# Fitting a nanobody to a bacterial cupin

The site on this quercetin dioxygenase-like cupin family protein from Actinomycetes posed a problem of mixed chemistry. Its strands offered mostly hydrophobic side chains, while the neighbouring loops presented histidine, threonines, an aspartate and backbone groups. A binder had to cover the greasy surface without stripping water from polar atoms and leaving them unpartnered. All structures and binding effects described here were computed, and none was measured.

The target sequence: MSVVHAGDAEVHEMHGATFTSYVAPRTGSGELCAWRLDIKPDTTGVAHSVTREEVLYLLDGELRVTVEGVTHTVIKGDAVLVPAGATLRVDNLGPTTATAWVSTSVGLEGVLADGTRITPPWVS

The starting nanobody, 116 residues long: EVQLVESGGGQVETGGSLRLSCQASGSTSSILELAWFRQRPGKEREFVATIFVAKGTTTYGSSVKGRFTISRDNAKSTVYLQMNSLKPEDTAVYYCYAAGWFAGSWGQGTQVTVSS

Here is the predicted structure of the unmutated complex.
Amino acid sequence: MSVVHAGDAEVHEMHGATFTSYVAPRTGSGELCAWRLDIKPDTTGVAHSVTREEVLYLLDGELRVTVEGVTHTVIKGDAVLVPAGATLRVDNLGPTTATAWVSTSVGLEGVLADGTRITPPWVS
Amino acid sequence: EVQLVESGGGQVETGGSLRLSCQASGSTSSILELAWFRQRPGKEREFVATIFVAKGTTTYGSSVKGRFTISRDNAKSTVYLQMNSLKPEDTAVYYCYAAGWFAGSWGQGTQVTVSS
């Protein structure tokens, strides 16, 4: 399908973060995944690595994004490239919900610090 | 939503032991990792111990390794911190943290006071 309307996007909410999946294999994509990410205030992120490149574009609010141990303040209009295999942590320590658009390629897995691999539900 | 309730804090003499508990409730199937952090007076919150749900792998902060043991009971959604050979430096508020893939949830904390 070429258009995914907001009412048809699949919502995944966990620990103060909401992933609204628009583009994924479930909706007919062969190569790309994309979702809206909303992160509530005072949300502490978890360091993890991703097996594919990931791009985050910040639409509203402010985030602290740590890539390979280096922390950046990301504000509205900034884009972040997370290289394949890089460790990522995203914190919202600000007073408002942060909203981002995130893209990656089909086949992305997350890797936890103990080597556990998971497929996030918003990329399937 | 995940809610975490710590218990087992209190006052103990140097060299003593305490066992902290943290009961998780709500959306507990989203938990991939359980951890303890602490905040000593005037200091930032620091890592104490973690246990990963899938593999059971444990990791400890250097100041507590060999003295503290993290464990969990899958059936009761409970994580424990056994604290042995306690020192005055271990005086802190101890926080339970339940991590999903991307972010996690904090407990309210329980006070541990180690007297000389």

Numbering runs sequentially along each chain and follows no antibody scheme. In the starting model, the binder's CDR3 placed Trp101 against target residues including His48, Ile118 and Trp122, and Phe102 in a pocket formed by Ala17, Phe19, Leu37, Ile39 and Val90. CDR1 reached the target's His15 and Leu112, and CDR2 met its Asp114. A script chose the changes, and each candidate was built from and compared with the working design, the best one so far.

## The aromatic residues of CDR2 and CDR3

The first candidate, Thr57→Phe/Phe102→Tyr, was predicted to bind far more weakly. It had no reliable pose from which to read new contacts. Thr57 in CDR2 had only grazed the target's Asp114, whereas Phe102 had occupied the hydrophobic pocket. Burying a hydroxyl there could have been costly, but the two changes could not be separated.

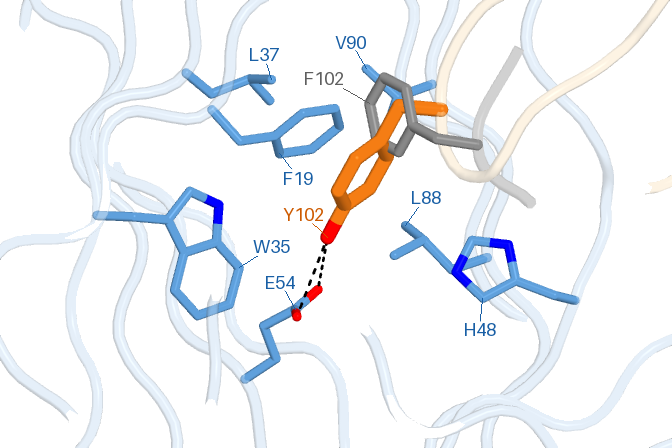
Phe102→Tyr near target Phe19, Leu37, His48 and Val90, with the old side chain gray, the new one orange and target residues blue, as in all close-ups. Throughout, dashed lines are the polar contacts of just the one model drawn; a bond that most other predictions lack is treated as absent in the text.

Phe52→Leu/Tyr97→Lys was predicted to destabilize the complex severely. Again the model settled on no convincing arrangement. Phe52 in CDR2 had rested on the target's Asp114, and Tyr97 in CDR3 had lain against Thr44 while hydrogen-bonding to its backbone. Losing either ring, or introducing the charge, might have been responsible.

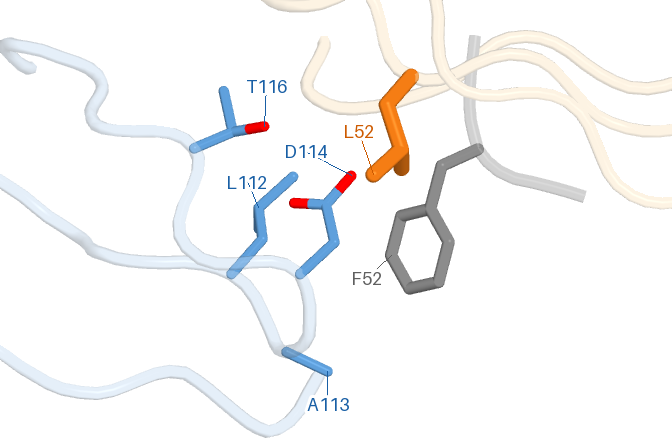
Phe52→Leu beside target Leu112, Ala113, Asp114 and Thr116.

Trp101→Lys/Phe102→Tyr was a much poorer predicted binder, and its placement was also uncertain. The tryptophan had covered a broad patch including the target's Leu112, Ile118, Pro120 and Trp122, which a slender, charged lysine seemed ill suited to replace. The accompanying tyrosine prevented a separate verdict on it, and the starting sequence remained the working design.

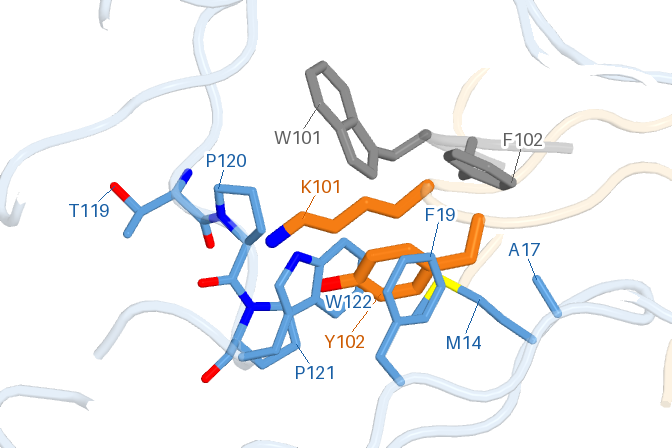
Trp101→Lys/Phe102→Tyr laid onto the earlier pose, with target Met14, Phe19, Pro120 and Trp122.

## CDR3 along the target's Thr43–Val46 loop

Ala99→Met was predicted to be tolerated, with no clear gain, and was not kept. The alanine had scarcely reached the target's His15 and Val46, while methionine rested against Val46. Elsewhere, the binder's Leu32 gained Ile118, but Val2 and Ser30 lost His15, so gains and losses may have cancelled.

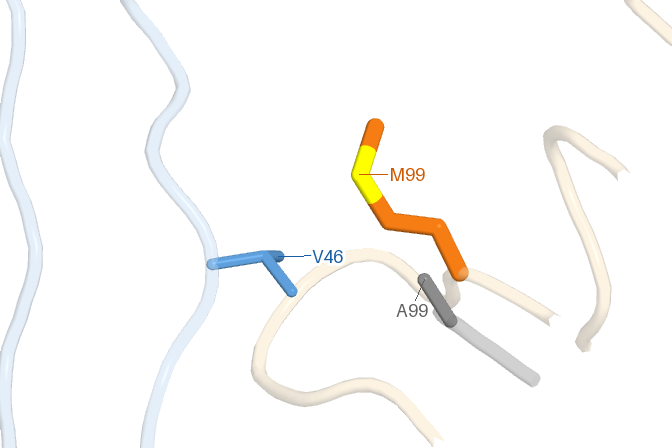
Ala99→Met next to target Val46.

Ala103→Val was predicted to stabilize the complex. Where alanine had only brushed the target, valine fitted against Met14, Thr43, Thr44 and Gly45, suggesting that it filled spare room. The binder's Tyr97 also gained a hydrogen bond to the Gly45 backbone, although Ser30 lost its bond to His15. This candidate became the working design.

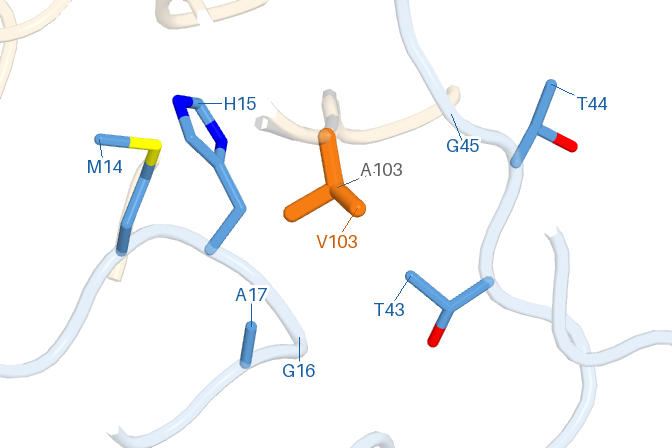
Ala103→Val among target Met14, His15, Thr43, Thr44 and Gly45.

Val103→Phe was predicted to diminish binding. The ring reached the target's Ala17, Phe19, Ile39 and Val90, the pocket that Phe102 had occupied at the start, and the binder's Phe102 picked up a contact with Gly110. Meanwhile Tyr97 lost its packing on Thr44 and its bond to Gly45. The rearrangement apparently cost more than it returned, so valine stayed.

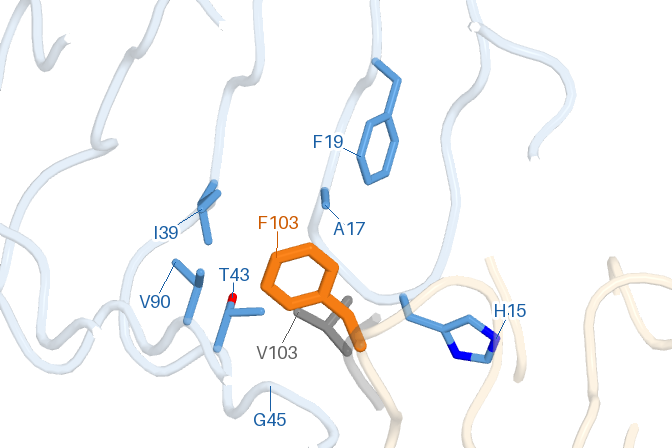
Val103→Phe with target Ala17, Phe19, Ile39 and Val90.

Tyr97→Phe/Val103→Phe was predicted to bind more tightly than the working design. Phe103 entered the same pocket, and Phe97 lay against the target's Thr44 and Val46 without tyrosine's backbone hydrogen bonds. The binder's Trp101 left His48 and Gly110 and reached Thr119, while Ser30 bonded to His15 and Thr57 to Asp114.

Only the hydroxyl at position 97 distinguished this candidate from the previous one, so removing it was beneficial when Phe103 was present. Perhaps the rearranged loop suited a ring that needed no polar partner. Both changes were carried forward.

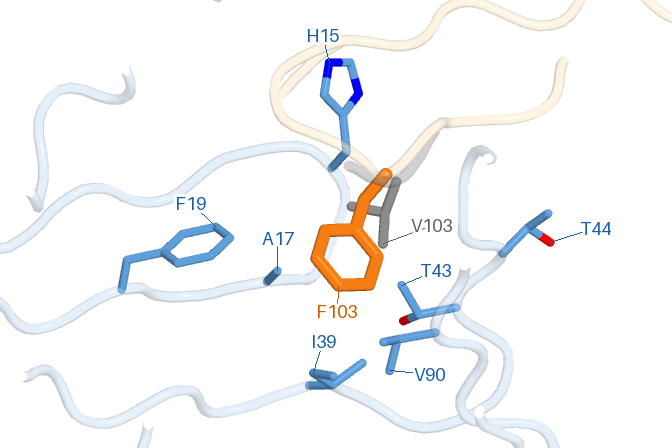
Val103→Phe in the Tyr97→Phe/Val103→Phe candidate, with target Ala17, Phe19, Ile39 and Val90.

Ser30→Lys/Gly104→Pro was predicted to be severely damaging. In CDR1, lysine gave up serine's hydrogen bond to the target's His15 and only skimmed Glu13 and Met14. Proline touched Thr44, Gly45 and Val46 but, having no amide hydrogen, lacked glycine's backbone bond to Thr44. The binder's Phe97 and Trp106 lost their packing and hydrogen bond to Thr44, respectively. Either change could have contributed.

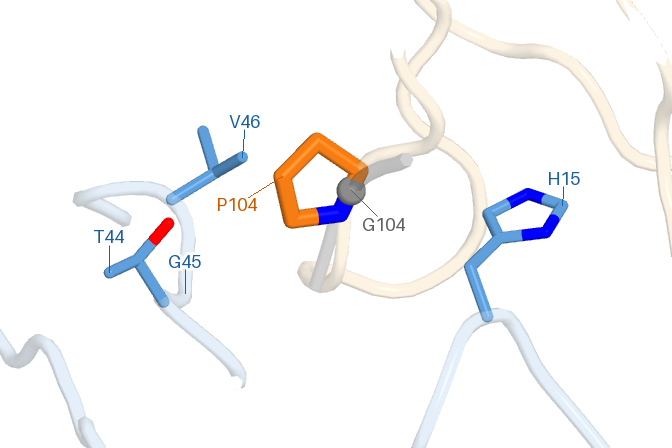
Gly104→Pro against target His15, Thr44, Gly45 and Val46.

Gly104→Thr, made alone, was predicted to bind far more weakly. No dependable pose emerged. Glycine had paired its backbone with that of the target's Thr44, and such a close approach probably left little room for a side chain or required a conformation that glycine adopts most easily.

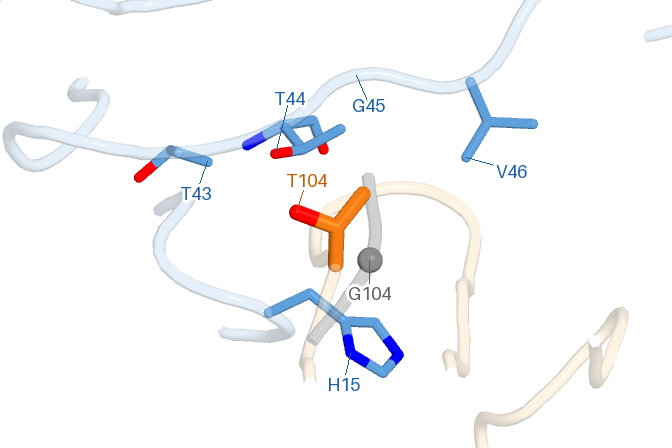
Gly104→Thr laid onto the earlier pose, beside target His15 and Thr43 through Val46.

## Contacts around the target's Val46 and Asp114

Glu33→Asp in CDR1 was a poorer predicted binder. Glutamate had made only a glancing contact with the target's Val46, and the shorter aspartate made no steady contact. The binder's Leu32 lost Ile118, Phe52 lost Leu112, and Thr57 lost its bond to Asp114. Since the charge was unchanged, glutamate's length may have helped position these neighbours.

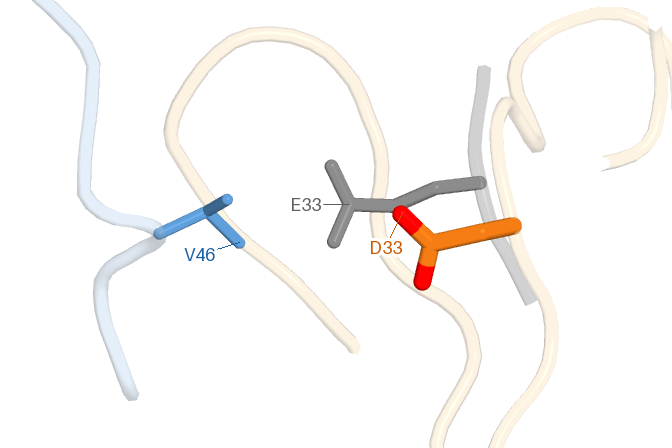
Glu33→Asp near target Val46.

Phe52→Asp was predicted to destabilize the complex. A ring that had covered the target's Leu112, Ala113 and Asp114 gave way to a carboxylate close to the like charge of Asp114. The binder's Lys55 formed a salt bridge with that aspartate, but lost its bond to the backbone, and Thr57 lost its hydrogen bond too. The salt bridge apparently could not offset these losses and the repulsion.

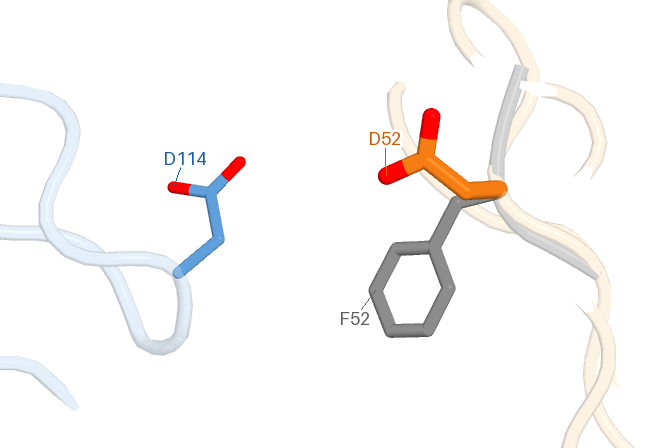
Phe52→Asp near target Asp114, with the old binder laid onto the new pose.

Gly104→Leu was predicted to diminish binding sharply. The model could not place this candidate with confidence. A hydrophobic side chain thus fared as badly as polar threonine, supporting the idea that the backbone pairing with the target's Thr44 depended on glycine's size or flexibility.

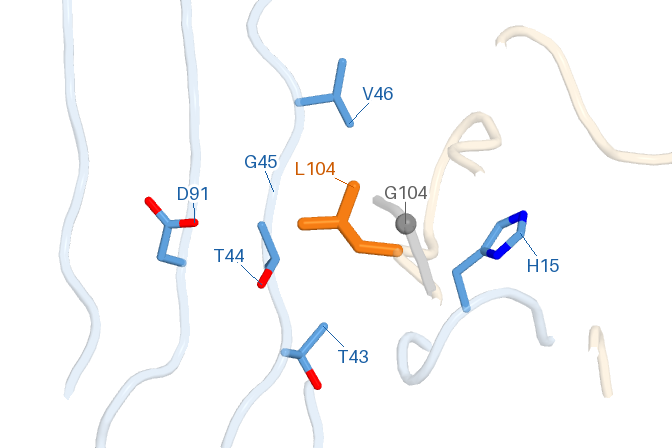
Gly104→Leu laid onto the earlier pose, with target His15, Thr43 through Val46, and Asp91.

Leu32→Val/Ala99→Leu was a far poorer predicted binder. Valine in CDR1 still touched the target's Leu112 and Ile118, and leucine in CDR3 gained Val46, so the direct contacts did not explain the drop. Elsewhere, the binder's Ser30 lost its bond to His15, Phe97 left Thr44 and Trp101 left Thr119. Methionine had been tolerated at 99 in an earlier background, so bulk alone was no sure explanation.

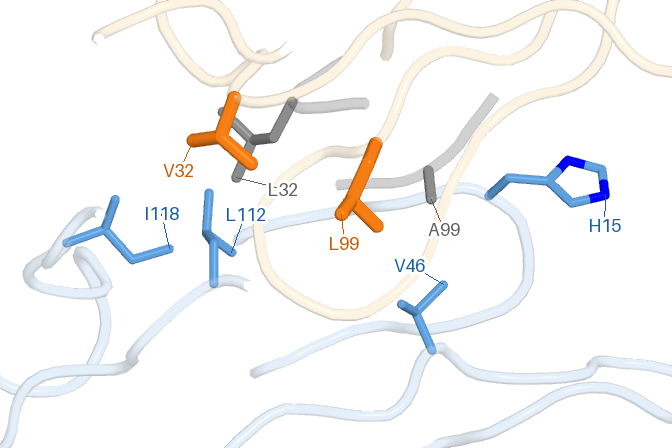
Leu32→Val/Ala99→Leu with target His15, Val46, Leu112 and Ile118.

## The CDR3 tip and the rim of the site

Trp101→Tyr was predicted to boost binding. Tyrosine kept the contacts with the target's Met14, Ile118, Pro120, Pro121 and Trp122, dropping only Thr119. Aromatic faces sit well against proline rings, and the smaller ring may have fitted this patch more comfortably, although no new contact accounted for the gain. Tyr101 joined Phe97 and Phe103 in the working design.

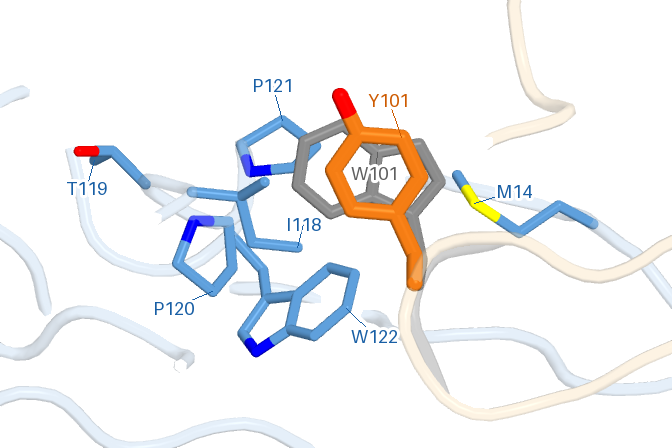
Trp101→Tyr against target Met14, Ile118, Pro120, Pro121 and Trp122.

Phe52→Leu, this time alone, was predicted to be highly damaging. Phenylalanine had lain across the target's Ala113 and Asp114, whereas leucine hardly reached Asp114. The binder's Lys55 and Thr57 lost their hydrogen bonds to that residue, and Leu32 lost Leu112. Hydrophobicity was evidently insufficient, and the flat ring probably helped seat CDR2 against this loop.

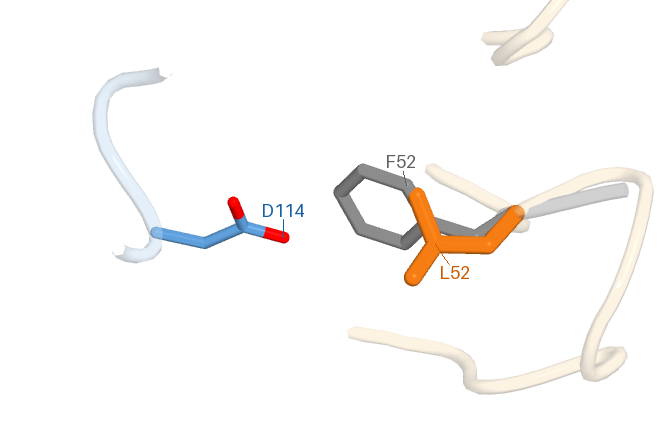
Phe52→Leu near target Asp114, with the old binder laid onto the new pose.

Lys55→Ser in CDR2 left predicted binding essentially unchanged. Serine hydrogen-bonded to the target's Asp114, replacing lysine's bond to its backbone, while the binder's Thr57 lost its own bond there. A positive charge therefore seemed dispensable at 55, but with no clear gain the lysine was retained.

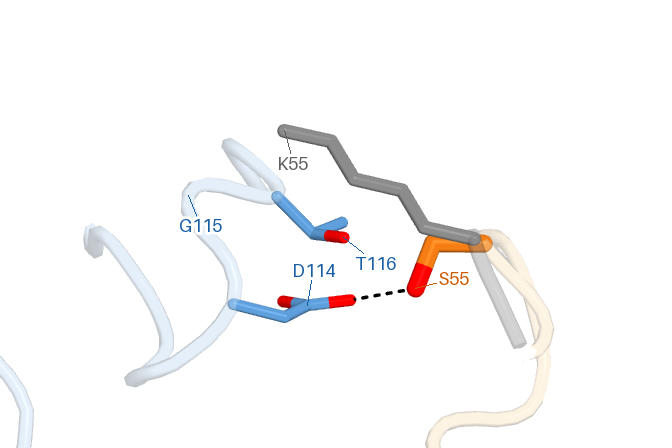
Lys55→Ser beside target Asp114, Gly115 and Thr116.

Phe52→Asp/Ala54→Pro was predicted to bind much more weakly. Aspartate again sat near the like charge of the target's Asp114, and proline lost alanine's faint contact with Thr116. The hydrogen bonds from the binder's Lys55 and Thr57 disappeared. Proline may have added strain in CDR2, but the earlier aspartate candidate had a different background, leaving its share uncertain.

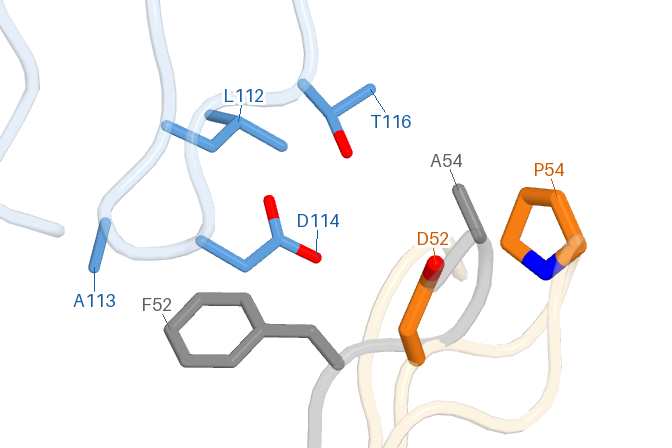
Phe52→Asp/Ala54→Pro with target Leu112, Ala113, Asp114 and Thr116.

Lys55→Arg/Phe103→Tyr was predicted to destabilize the complex greatly. Arginine kept the bond to the target's Asp114 backbone, and tyrosine touched the same pocket residues as phenylalanine, so the contacts offered no explanation. A hydroxyl buried among Phe19, Ile39 and Val90 was a plausible cause, though neither change was tested alone.

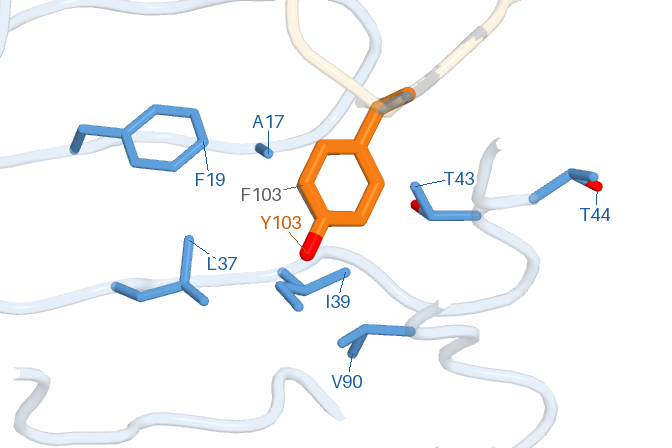
Phe103→Tyr among target Ala17, Phe19, Leu37, Ile39 and Val90.

Glu33→Trp was predicted to diminish binding steeply. The indole rested on the target's Val46, which glutamate had merely grazed, and no lost contact explained the result. With both a shorter acid and a large aromatic disfavoured, glutamate may have served the nanobody's own loop structure.

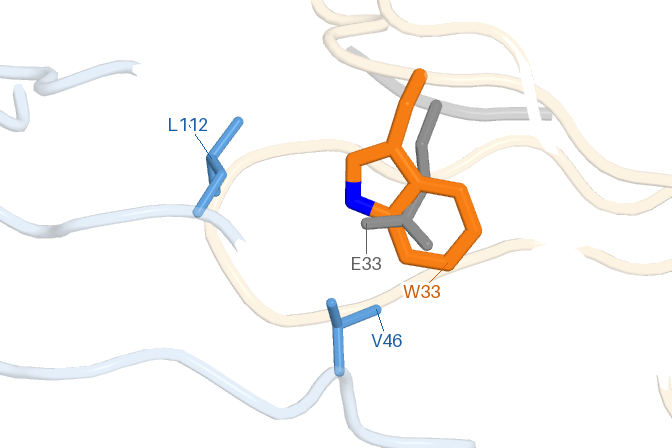
Glu33→Trp near target Val46 and Leu112.

## The interface as a whole

The best design carried Tyr97→Phe/Trp101→Tyr/Ala103→Phe. It was a far better predicted binder than the start, with a confidently modelled interface.

Its sequence: EVQLVESGGGQVETGGSLRLSCQASGSTSSILELAWFRQRPGKEREFVATIFVAKGTTTYGSSVKGRFTISRDNAKSTVYLQMNSLKPEDTAVYYCFAAGYFFGSWGQGTQVTVSS

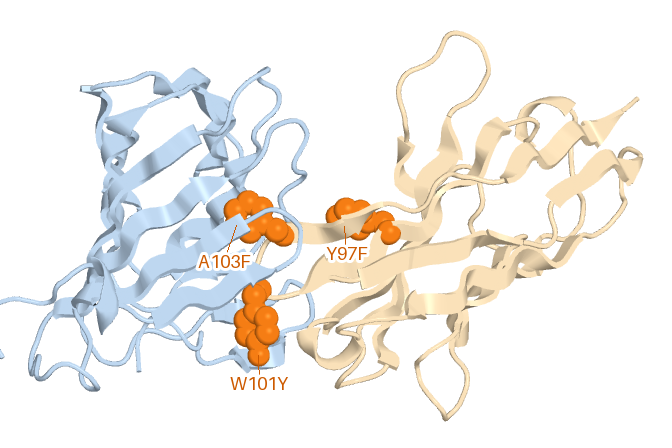
The final complex, with the target pale blue, the binder pale orange and the side chains that differ from the start as orange spheres.

The predictions favoured a run of aromatic residues in CDR3. Phe103 filled the target's pocket at Ala17, Phe19, Ile39 and Val90, in a design that also had phenylalanine at 97 against Thr44 and Val46. Phe102, having left that pocket, lay against His48, Gly110, Ile118, Pro120 and Trp122. At 101, tyrosine was preferred to tryptophan on the patch formed by Met14, Ile118 and Pro120 through Trp122.

Around these rings, the models favoured close polar pairing. The binder's Phe102 and Gly104 made backbone hydrogen bonds to the target's Val46 and Thr44, Trp106 also bonded to Thr44, and Ser30, Gly100 and Ser105 bonded to His15. On the flank, Leu32 covered Leu112 and Ile118, while Phe52 lay on Ala113 and Asp114 beside hydrogen bonds from Lys55 and Thr57. Serine served about equally well at 55.

The predictions argued against giving position 104 a side chain, replacing the ring at 52 with leucine or an acid, and exchanging Glu33 for aspartate or tryptophan. Tyrosine at 102 or 103 was suspect, though it appeared only alongside other changes. Added contact alone did not ensure better predicted binding: a pocket-filling ring at 103 paid off only once the hydroxyl at 97 was gone.